# A nanobody against a YCII-related domain

## How the starting design sits

We start with a 113-residue nanobody that leans mainly on its CDR2 loop to meet the target, a YCII-related domain-containing protein from an Actinomycetes bacterium.

Target: MFVIFGNYTAPLDEVDSHREAHLAFIGELVASGNVVASGRRAEGDGSALVLSAGSRDEALALFDNDPYVTAGVVEYELAAEFTAGAKAPGLESYS

Starting nanobody: EVQLVESGGGVVQPGGSLRLSCVASRIIISDHSMAWYRQTPGNQRDWLATITRRGYTNYADSVKGRFTVSRDNAKNTVYLQMNSLRPEDTALYYCRDFPPKYWGQGTLVTVSS

In silico complex, binder last:
């Protein structure tokens, strides 16, 4: 399991101009089971995501075609890697 | 401390071109997203362009199609190519790493006939 930060590289209004395409992209990753959760950080300077992937390189590579990345408004970084020990109902298959 | 030194400003006629340079020290620009801003007297600094670590670029609508940001990581330098310049492009231009932590002196661009 991985925690990934998306960090804004442009003003928020410029980031938001790509938001519809970005949300569609994230929705596909949620449907595939790679993204467990995704949302904006309270500080307003980016996002946080919880991911399931085989490795850290695989986890980061999931976002290579994110419309935010290709538009130059977000960069992703690994914040943490962990093994899921305690899990909410419905998340039992994650490790 | 980080130093970002802008240069290449000057006086140019409308429709002209300039290339600004930003030389960085004490940071390796290949590890950073770099951005250009400009400021007119009495106003806040306006974001113009970003170049990400991977080389993706993004531009404010006011400069899109006329300005091009680029980098030369070997020279630790960021460029702003400005074409089709207009009088409203007259400003003090700043380069910095993103997110913003430091503002240098800038380089003055004057577009006038």

All structures and binding effects here are computed, not measured. Numbering runs sequentially along each chain, with no antibody scheme, and mutations always belong to the binder.

In CDR2, Thr50 hydrogen-bonds to the backbone of target Thr9, and Thr52 rests on target Gly72 and Glu75. Arg53 and Arg54 form salt bridges with target Glu75 and Asp64, respectively. Tyr56 covers target Val69 and Thr70, while Asn58 hydrogen-bonds to target Glu14. Ser33 in CDR1 touches target Thr9 and Glu75, and framework Trp47 lies against target Ala10, Pro11 and Glu14.

## CDR2 and the flanking loops

Step 1. Following p.Asp31Thr + p.Phe98Arg + p.Pro99Tyr, the nanobody is predicted to bind more weakly. In CDR3, Phe98 only grazes target Tyr8 and Thr9, and neither Pro99 nor CDR1's Asp31 has a steady partner. The variant cannot be placed reliably, and such sparse contacts don't explain why.

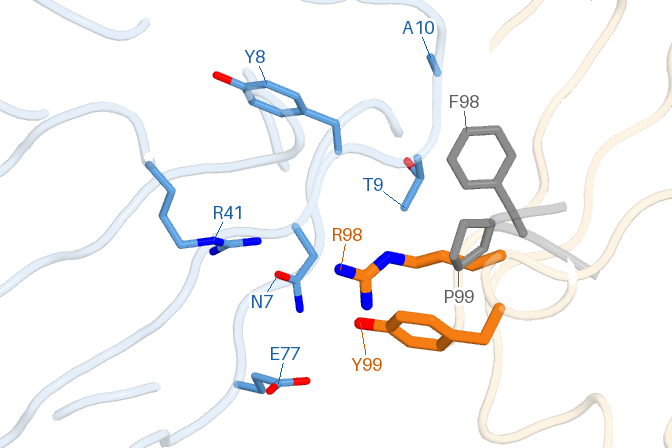
Mutations p.Phe98Arg + p.Pro99Tyr near target Tyr8, Thr9 and Glu77, with old side chains gray, new ones orange and target residues blue. In every panel, a dashed line is a polar contact in that particular model; the discussion ignores those that don't recur across predictions.

Step 2. Here's my read on p.Arg53Lys + p.Asn58Glu + p.Tyr59Trp: probably a loss in predicted affinity. These CDR2 mutations alter the partner of target Glu75 and two neighbors of target Glu14, which Tyr59 only brushes. No trustworthy pose emerges. An acid at 58 could repel Glu14, though it isn't tested alone.

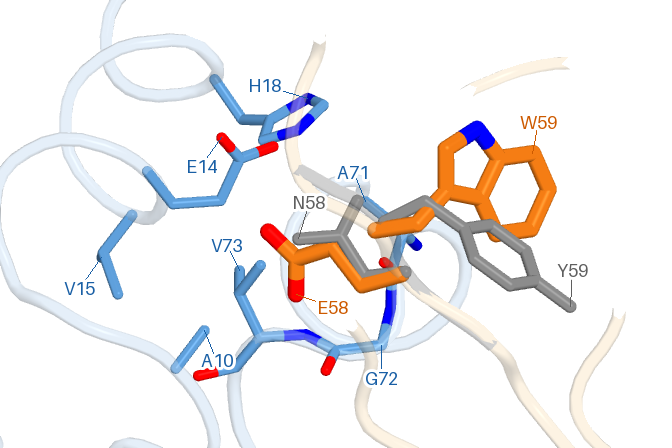
Mutations p.Asn58Glu + p.Tyr59Trp, laid onto the earlier pose near target Glu14, His18 and Val73.

Step 3. The pair p.Arg53Thr + p.Phe98Gln leaves the nanobody a weaker binder in the model. Threonine cannot keep arginine's salt bridge to target Glu75, and glutamine removes the ring near target Thr9. With the docking uncertain, we can't separate their effects.

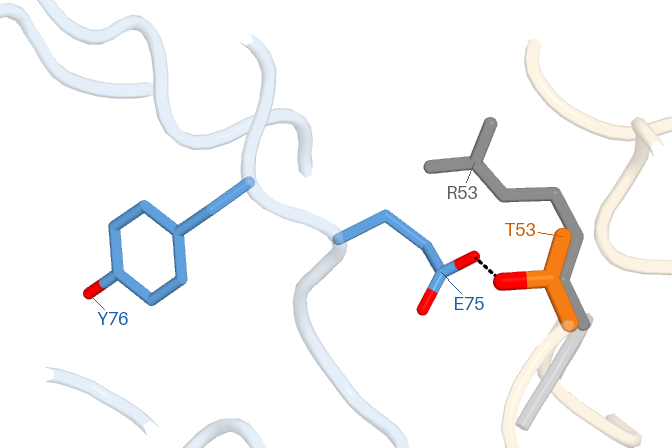
Mutation p.Arg53Thr beside target Glu75 and Tyr76.

Step 4. Following p.Arg54Ile + p.Tyr56His, predicted binding weakens. Both sites face a helical stretch of the target. Isoleucine has no charge to offer target Asp64, and histidine is a smaller, more polar cover for target Val69 and Thr70. Either might explain why the pose becomes doubtful.

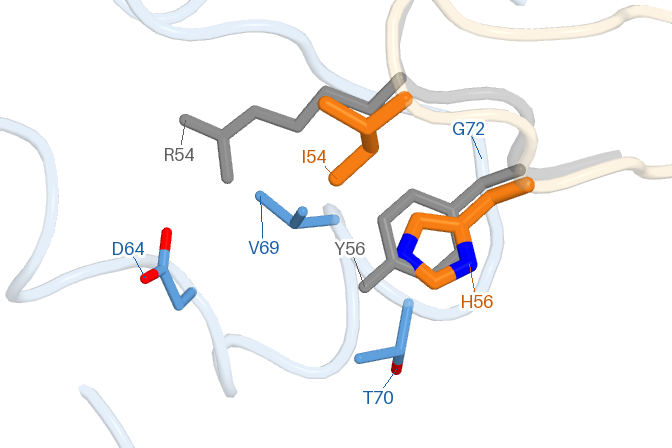
Mutations p.Arg54Ile + p.Tyr56His near target Asp64, Val69 and Thr70.

Step 5. My read on p.Thr52Ile + p.Tyr56Thr: probably lower predicted affinity. Isoleucine adds bulk against target Gly72 and Glu75, while threonine takes the ring away from target Val69 and Thr70. A poorer fit is plausible, but there is no dependable structure to check.

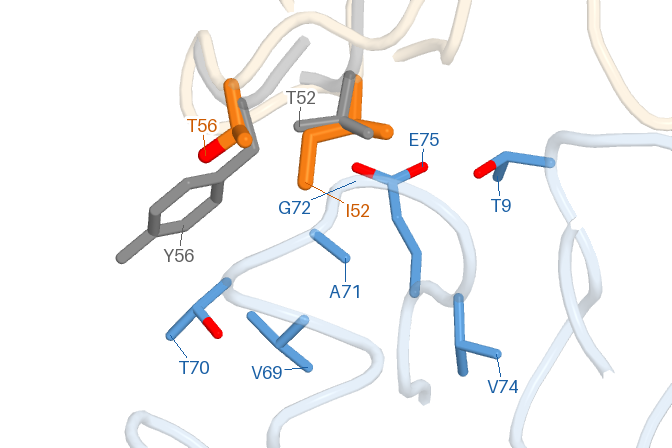
Mutations p.Thr52Ile + p.Tyr56Thr near target Val69, Thr70, Gly72 and Glu75.

Step 6. The pair p.Arg53Ser + p.Phe98Tyr leaves a binder predicted to be about equally good. Ser53 keeps the backbone hydrogen bond to target Glu75 and replaces the salt bridge with another hydrogen bond. Tyr98 settles against target Thr9. Nearby, the binder's Ser33 gains a backbone hydrogen bond to Glu75, while its Thr52 stops packing there. So the salt bridge looks replaceable, but the starting design remains the running best.

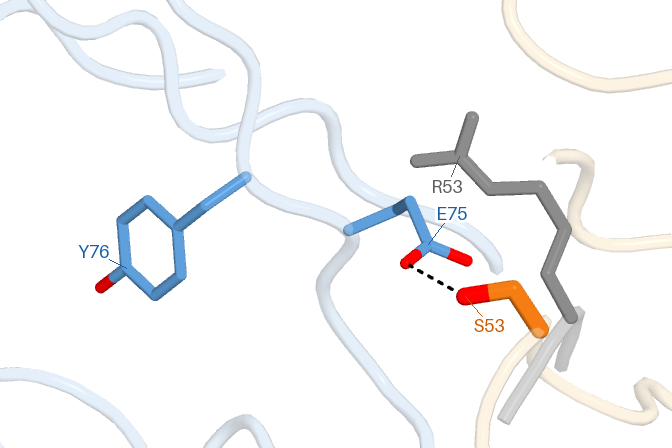
Mutation p.Arg53Ser beside target Glu75 and Tyr76.

Step 7. Following p.Thr52His + p.Asn58Tyr, the nanobody is expected to bind more weakly. Both original side chains are small and lie against target Gly72, and Asn58 also bonds to target Glu14. Two rings may crowd this patch, though the model finds no convincing arrangement.

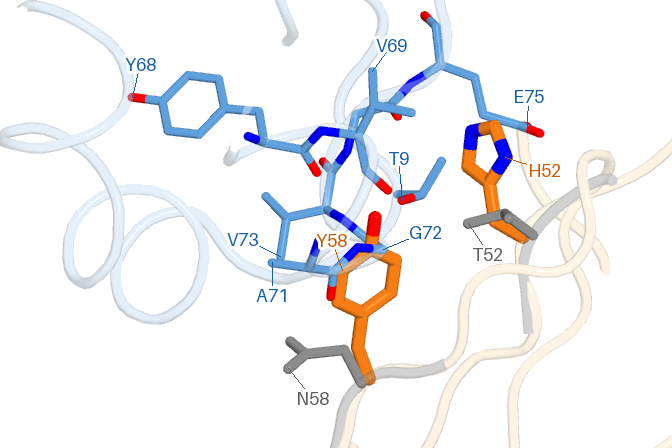
Mutations p.Thr52His + p.Asn58Tyr, laid onto the earlier pose near target Gly72, Val73 and Glu75.

## Around the target's Glu75 and Glu77 strand

Step 8. My read on p.Ser33Ala + p.Pro99Lys: probably a gain in predicted affinity. In CDR1, Ala33 gives up serine's hydrogen bond to target Glu75 but still rests on target Thr9. In CDR3, Lys99 turns an idle position into a salt bridge with target Glu77. That charge pairing is a tempting explanation, though alanine may contribute too. Both mutations enter the running best.

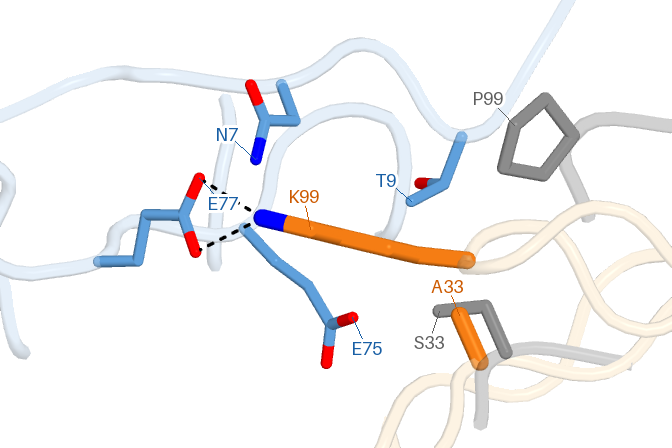
Mutations p.Ser33Ala + p.Pro99Lys near target Thr9, Glu75 and Glu77.

Step 9. The set p.Arg54Pro + p.Tyr59Arg + p.Phe98Ser leaves a far weaker binder in the prediction, with no settled pose. Proline removes the salt bridge to target Asp64 and could distort CDR2. Serine drops a ring that now sits on target Thr9, and position 59 loses the tyrosine skimming target Glu14. The cost may be shared.

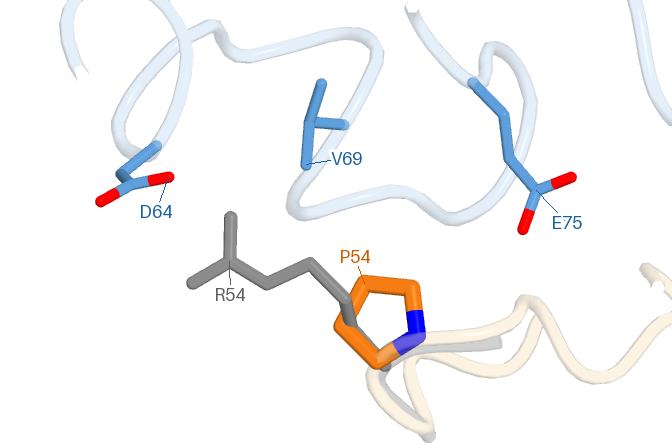
Mutation p.Arg54Pro near target Asp64, Val69 and Glu75.

Step 10. Following p.Thr52Asp + p.Arg53Met, modelled binding is much weaker. In the running best, both positions touch target Glu75, and Arg53 also bonds to the backbone of target Tyr76. The mutations put an acid beside an acid and remove the neighboring positive charge. I suspect repulsion, but the complex is too uncertain to show it.

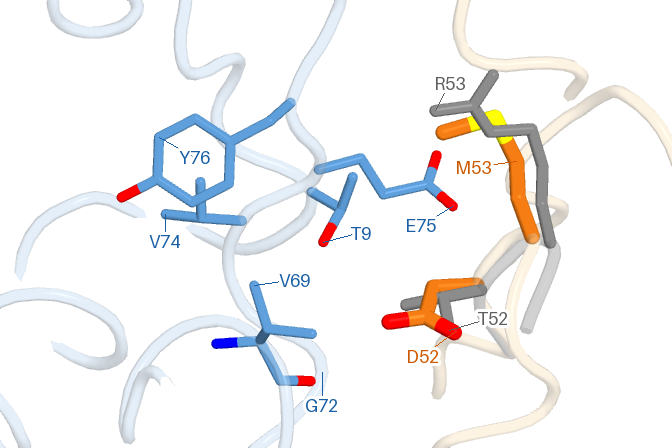
Mutations p.Thr52Asp + p.Arg53Met, laid onto the earlier pose near target Gly72, Glu75 and Tyr76.

## From the Thr9 loop to the target's helices

Step 11. My read on p.Thr50Ile + p.Arg53Lys + p.Tyr56Phe: probably a large loss in predicted affinity. These substitutions look mild, yet no reliable pose survives. Isoleucine lacks a hydroxyl for the backbone of target Thr9, and lysine offers fewer hydrogen-bonding options at target Glu75. Phenylalanine at least retains a ring for target Val69 and Thr70.

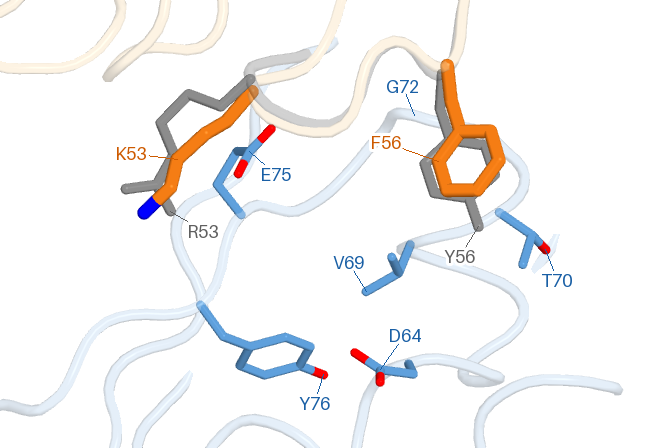
Mutations p.Arg53Lys + p.Tyr56Phe near target Val69, Thr70, Glu75 and Tyr76.

Step 12. The set p.Thr50Ser + p.Tyr56Phe + p.Tyr59Asp leaves a weaker predicted binder. Ser50 keeps the hydrogen bond to target Thr9 but loses the packing, suggesting that threonine's methyl group is useful. Asp59 loses the faint contact with target Glu14. Phe56 still covers target Val69 and Thr70, so that mutation alone probably doesn't explain the lost pose in step 11.

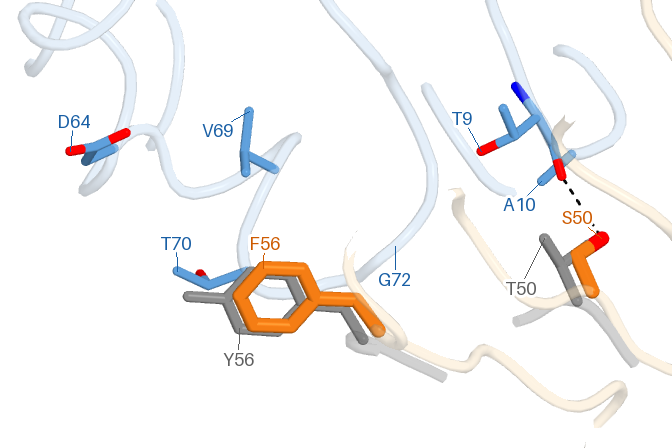
Mutations p.Thr50Ser + p.Tyr56Phe near target Thr9, Val69 and Thr70.

Step 13. Following p.Tyr56Asp + p.Phe98Tyr, the nanobody is predicted to bind far more weakly, and its placement is unclear. Tyr98 was accommodated beside target Thr9 in step 6, albeit with different neighbors. My suspicion therefore falls on Asp56, a short, charged substitute for the ring over target Val69 and Thr70.

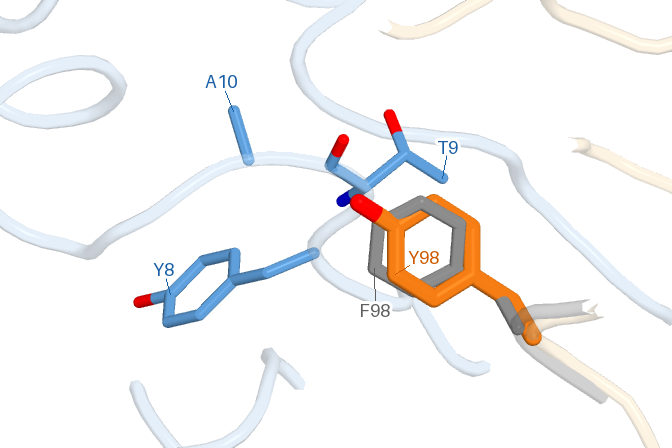
Mutation p.Phe98Tyr, laid onto the earlier pose near target Tyr8, Thr9 and Ala10.

Step 14. My read on p.Tyr56Lys + p.Asn58Ser: probably much lower predicted affinity. A flexible, charged chain replaces the ring on target Val69 and Thr70, and serine may be too short to reach target Glu14. Again the pose is unresolved, as it has been whenever position 56 loses its six-membered ring.

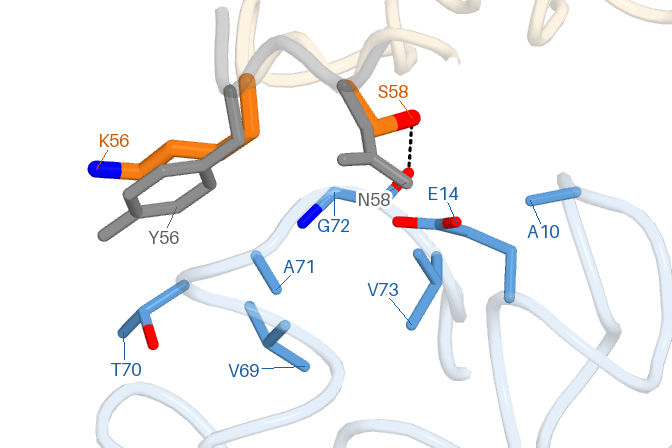
Mutations p.Tyr56Lys + p.Asn58Ser near target Glu14, Val69 and Thr70.

Step 15. The pair p.Arg53Thr + p.Asn58Lys leaves a stronger binder in the model. Thr53 gives up the salt bridge to target Glu75 and the bond to target Tyr76, but holds Glu75 through packing and backbone and side-chain hydrogen bonds. Lys58 turns asparagine's hydrogen bond with target Glu14 into a salt bridge, bonds to target His18 and lies against target Val73. Since Thr53 also appears in the weaker variant of step 3, lysine is the likelier driver, though neither is isolated. Both join the running best.

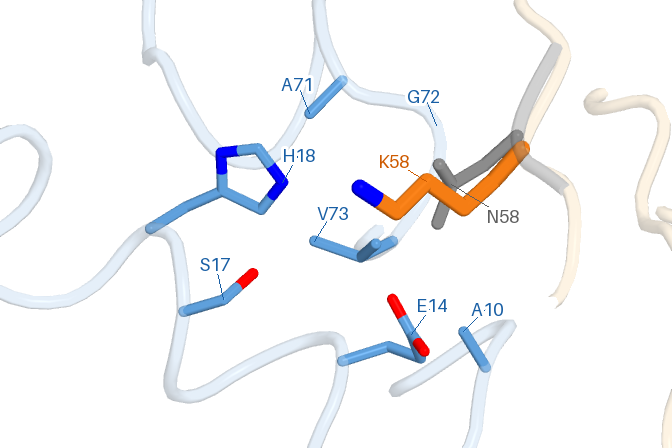
Mutation p.Asn58Lys near target Glu14, His18 and Val73.

## CDR3 and the edges of the interface

Step 16. Following p.Thr57Ile + p.Phe98Gln, predicted binding is about as strong as before. In CDR2, position 57 just brushes target Ala71 with either side chain. Gln98 exchanges packing on target Thr9 for a hydrogen bond to its backbone, and the binder's Lys99 picks up contact with target Asn7. It looks like an even trade, and the running best stands.

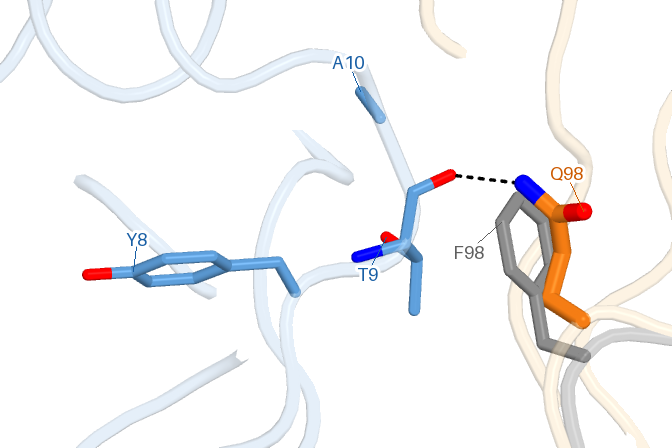
Mutation p.Phe98Gln near target Tyr8, Thr9 and Ala10.

Step 17. My read on p.Phe98Gln + p.Pro100Asp: probably a large drop in predicted affinity. Gln98 again bonds to the backbone of target Thr9, position 100 has no steady partner before or after, and the binder's Lys101 gains a salt bridge to target Asp45. These contacts don't explain the drop. Removing proline may loosen CDR3, but that is a guess.

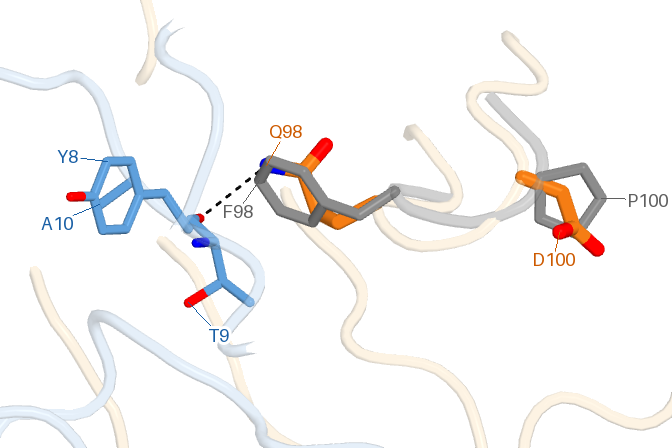
Mutations p.Phe98Gln + p.Pro100Asp near target Tyr8, Thr9 and Ala10.

Step 18. The set p.Asp31Leu + p.Phe98Gln + p.Pro100Asp leaves a stronger predicted binder. Gln98 bonds to target Thr9 and Lys101 pairs with target Asp45, as in step 17, while Lys99 loses its bridge to target Glu77. The only sequence difference from that step is Leu31 in CDR1, so it accounts for the reversal, although neither it nor Asp31 steadily touches the target. Shedding a negative charge near an acidic surface, or reshaping the loops, might help indirectly. All three mutations enter the running best.

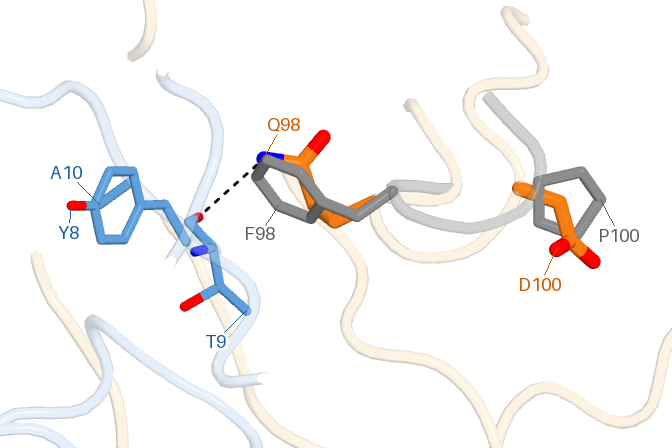
Mutations p.Phe98Gln + p.Pro100Asp beside target Tyr8, Thr9 and Ala10.

Step 19. Following p.Leu31Asp + p.Thr53Lys + p.Lys58Asn, the nanobody is expected to bind far more weakly, with no credible pose. Asp31 returns, the hydroxyl facing target Glu75 disappears, and asparagine cannot keep the salt bridge to target Glu14. Step 17 suggests that Asp31 alone is costly here, so we can't judge the other two.

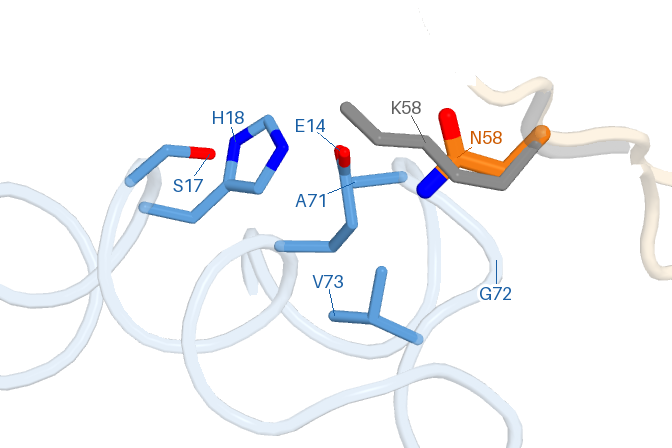
Mutation p.Lys58Asn, laid onto the earlier pose near target Glu14, His18 and Val73.

## What this target wants

The overall best comes from step 18 and carries p.Asp31Leu + p.Ser33Ala + p.Arg53Thr + p.Asn58Lys + p.Phe98Gln + p.Pro99Lys + p.Pro100Asp. It is predicted to bind far better than the start, with moderate confidence in the modelled interface.

Best design: EVQLVESGGGVVQPGGSLRLSCVASRIIISLHAMAWYRQTPGNQRDWLATITTRGYTKYADSVKGRFTVSRDNAKNTVYLQMNSLRPEDTALYYCRDQKDKYWGQGTLVTVSS

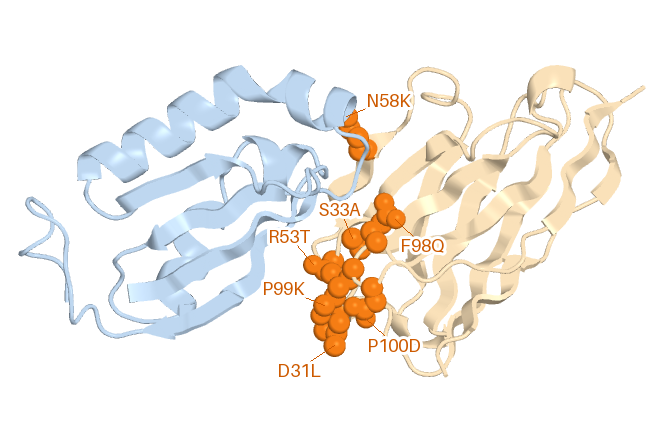
The whole final complex, with the target pale blue, the binder pale orange and side chains that differ from the start as orange spheres.

The predictions favor positive charges placed at particular target acids: binder Arg54 at Asp64, Lys58 at Glu14 and Lys101 at Asp45. At target Glu75, a small hydroxyl-bearing side chain at 53 can suffice, while lysine there appears only in weaker designs.

Around target Thr9, they favor threonine at 50 for both bonding and packing, a small residue at 33 and, alongside Leu31, glutamine at 98. They also favor keeping Thr52 against target Gly72 and a tyrosine ring at 56 over target Val69 and Thr70. Binder Trp47 stays against target Ala10, Pro11 and Glu14, though it is never varied.

The models argue against bulk at 52, acids at 52 or 58, losing the ring at 56 or the charge at 54, and keeping Asp31 alongside Gln98 and Asp100. Most of these preferences are inferred from mutations made together, and position 31 shows that even a residue with no steady contact can change the prediction.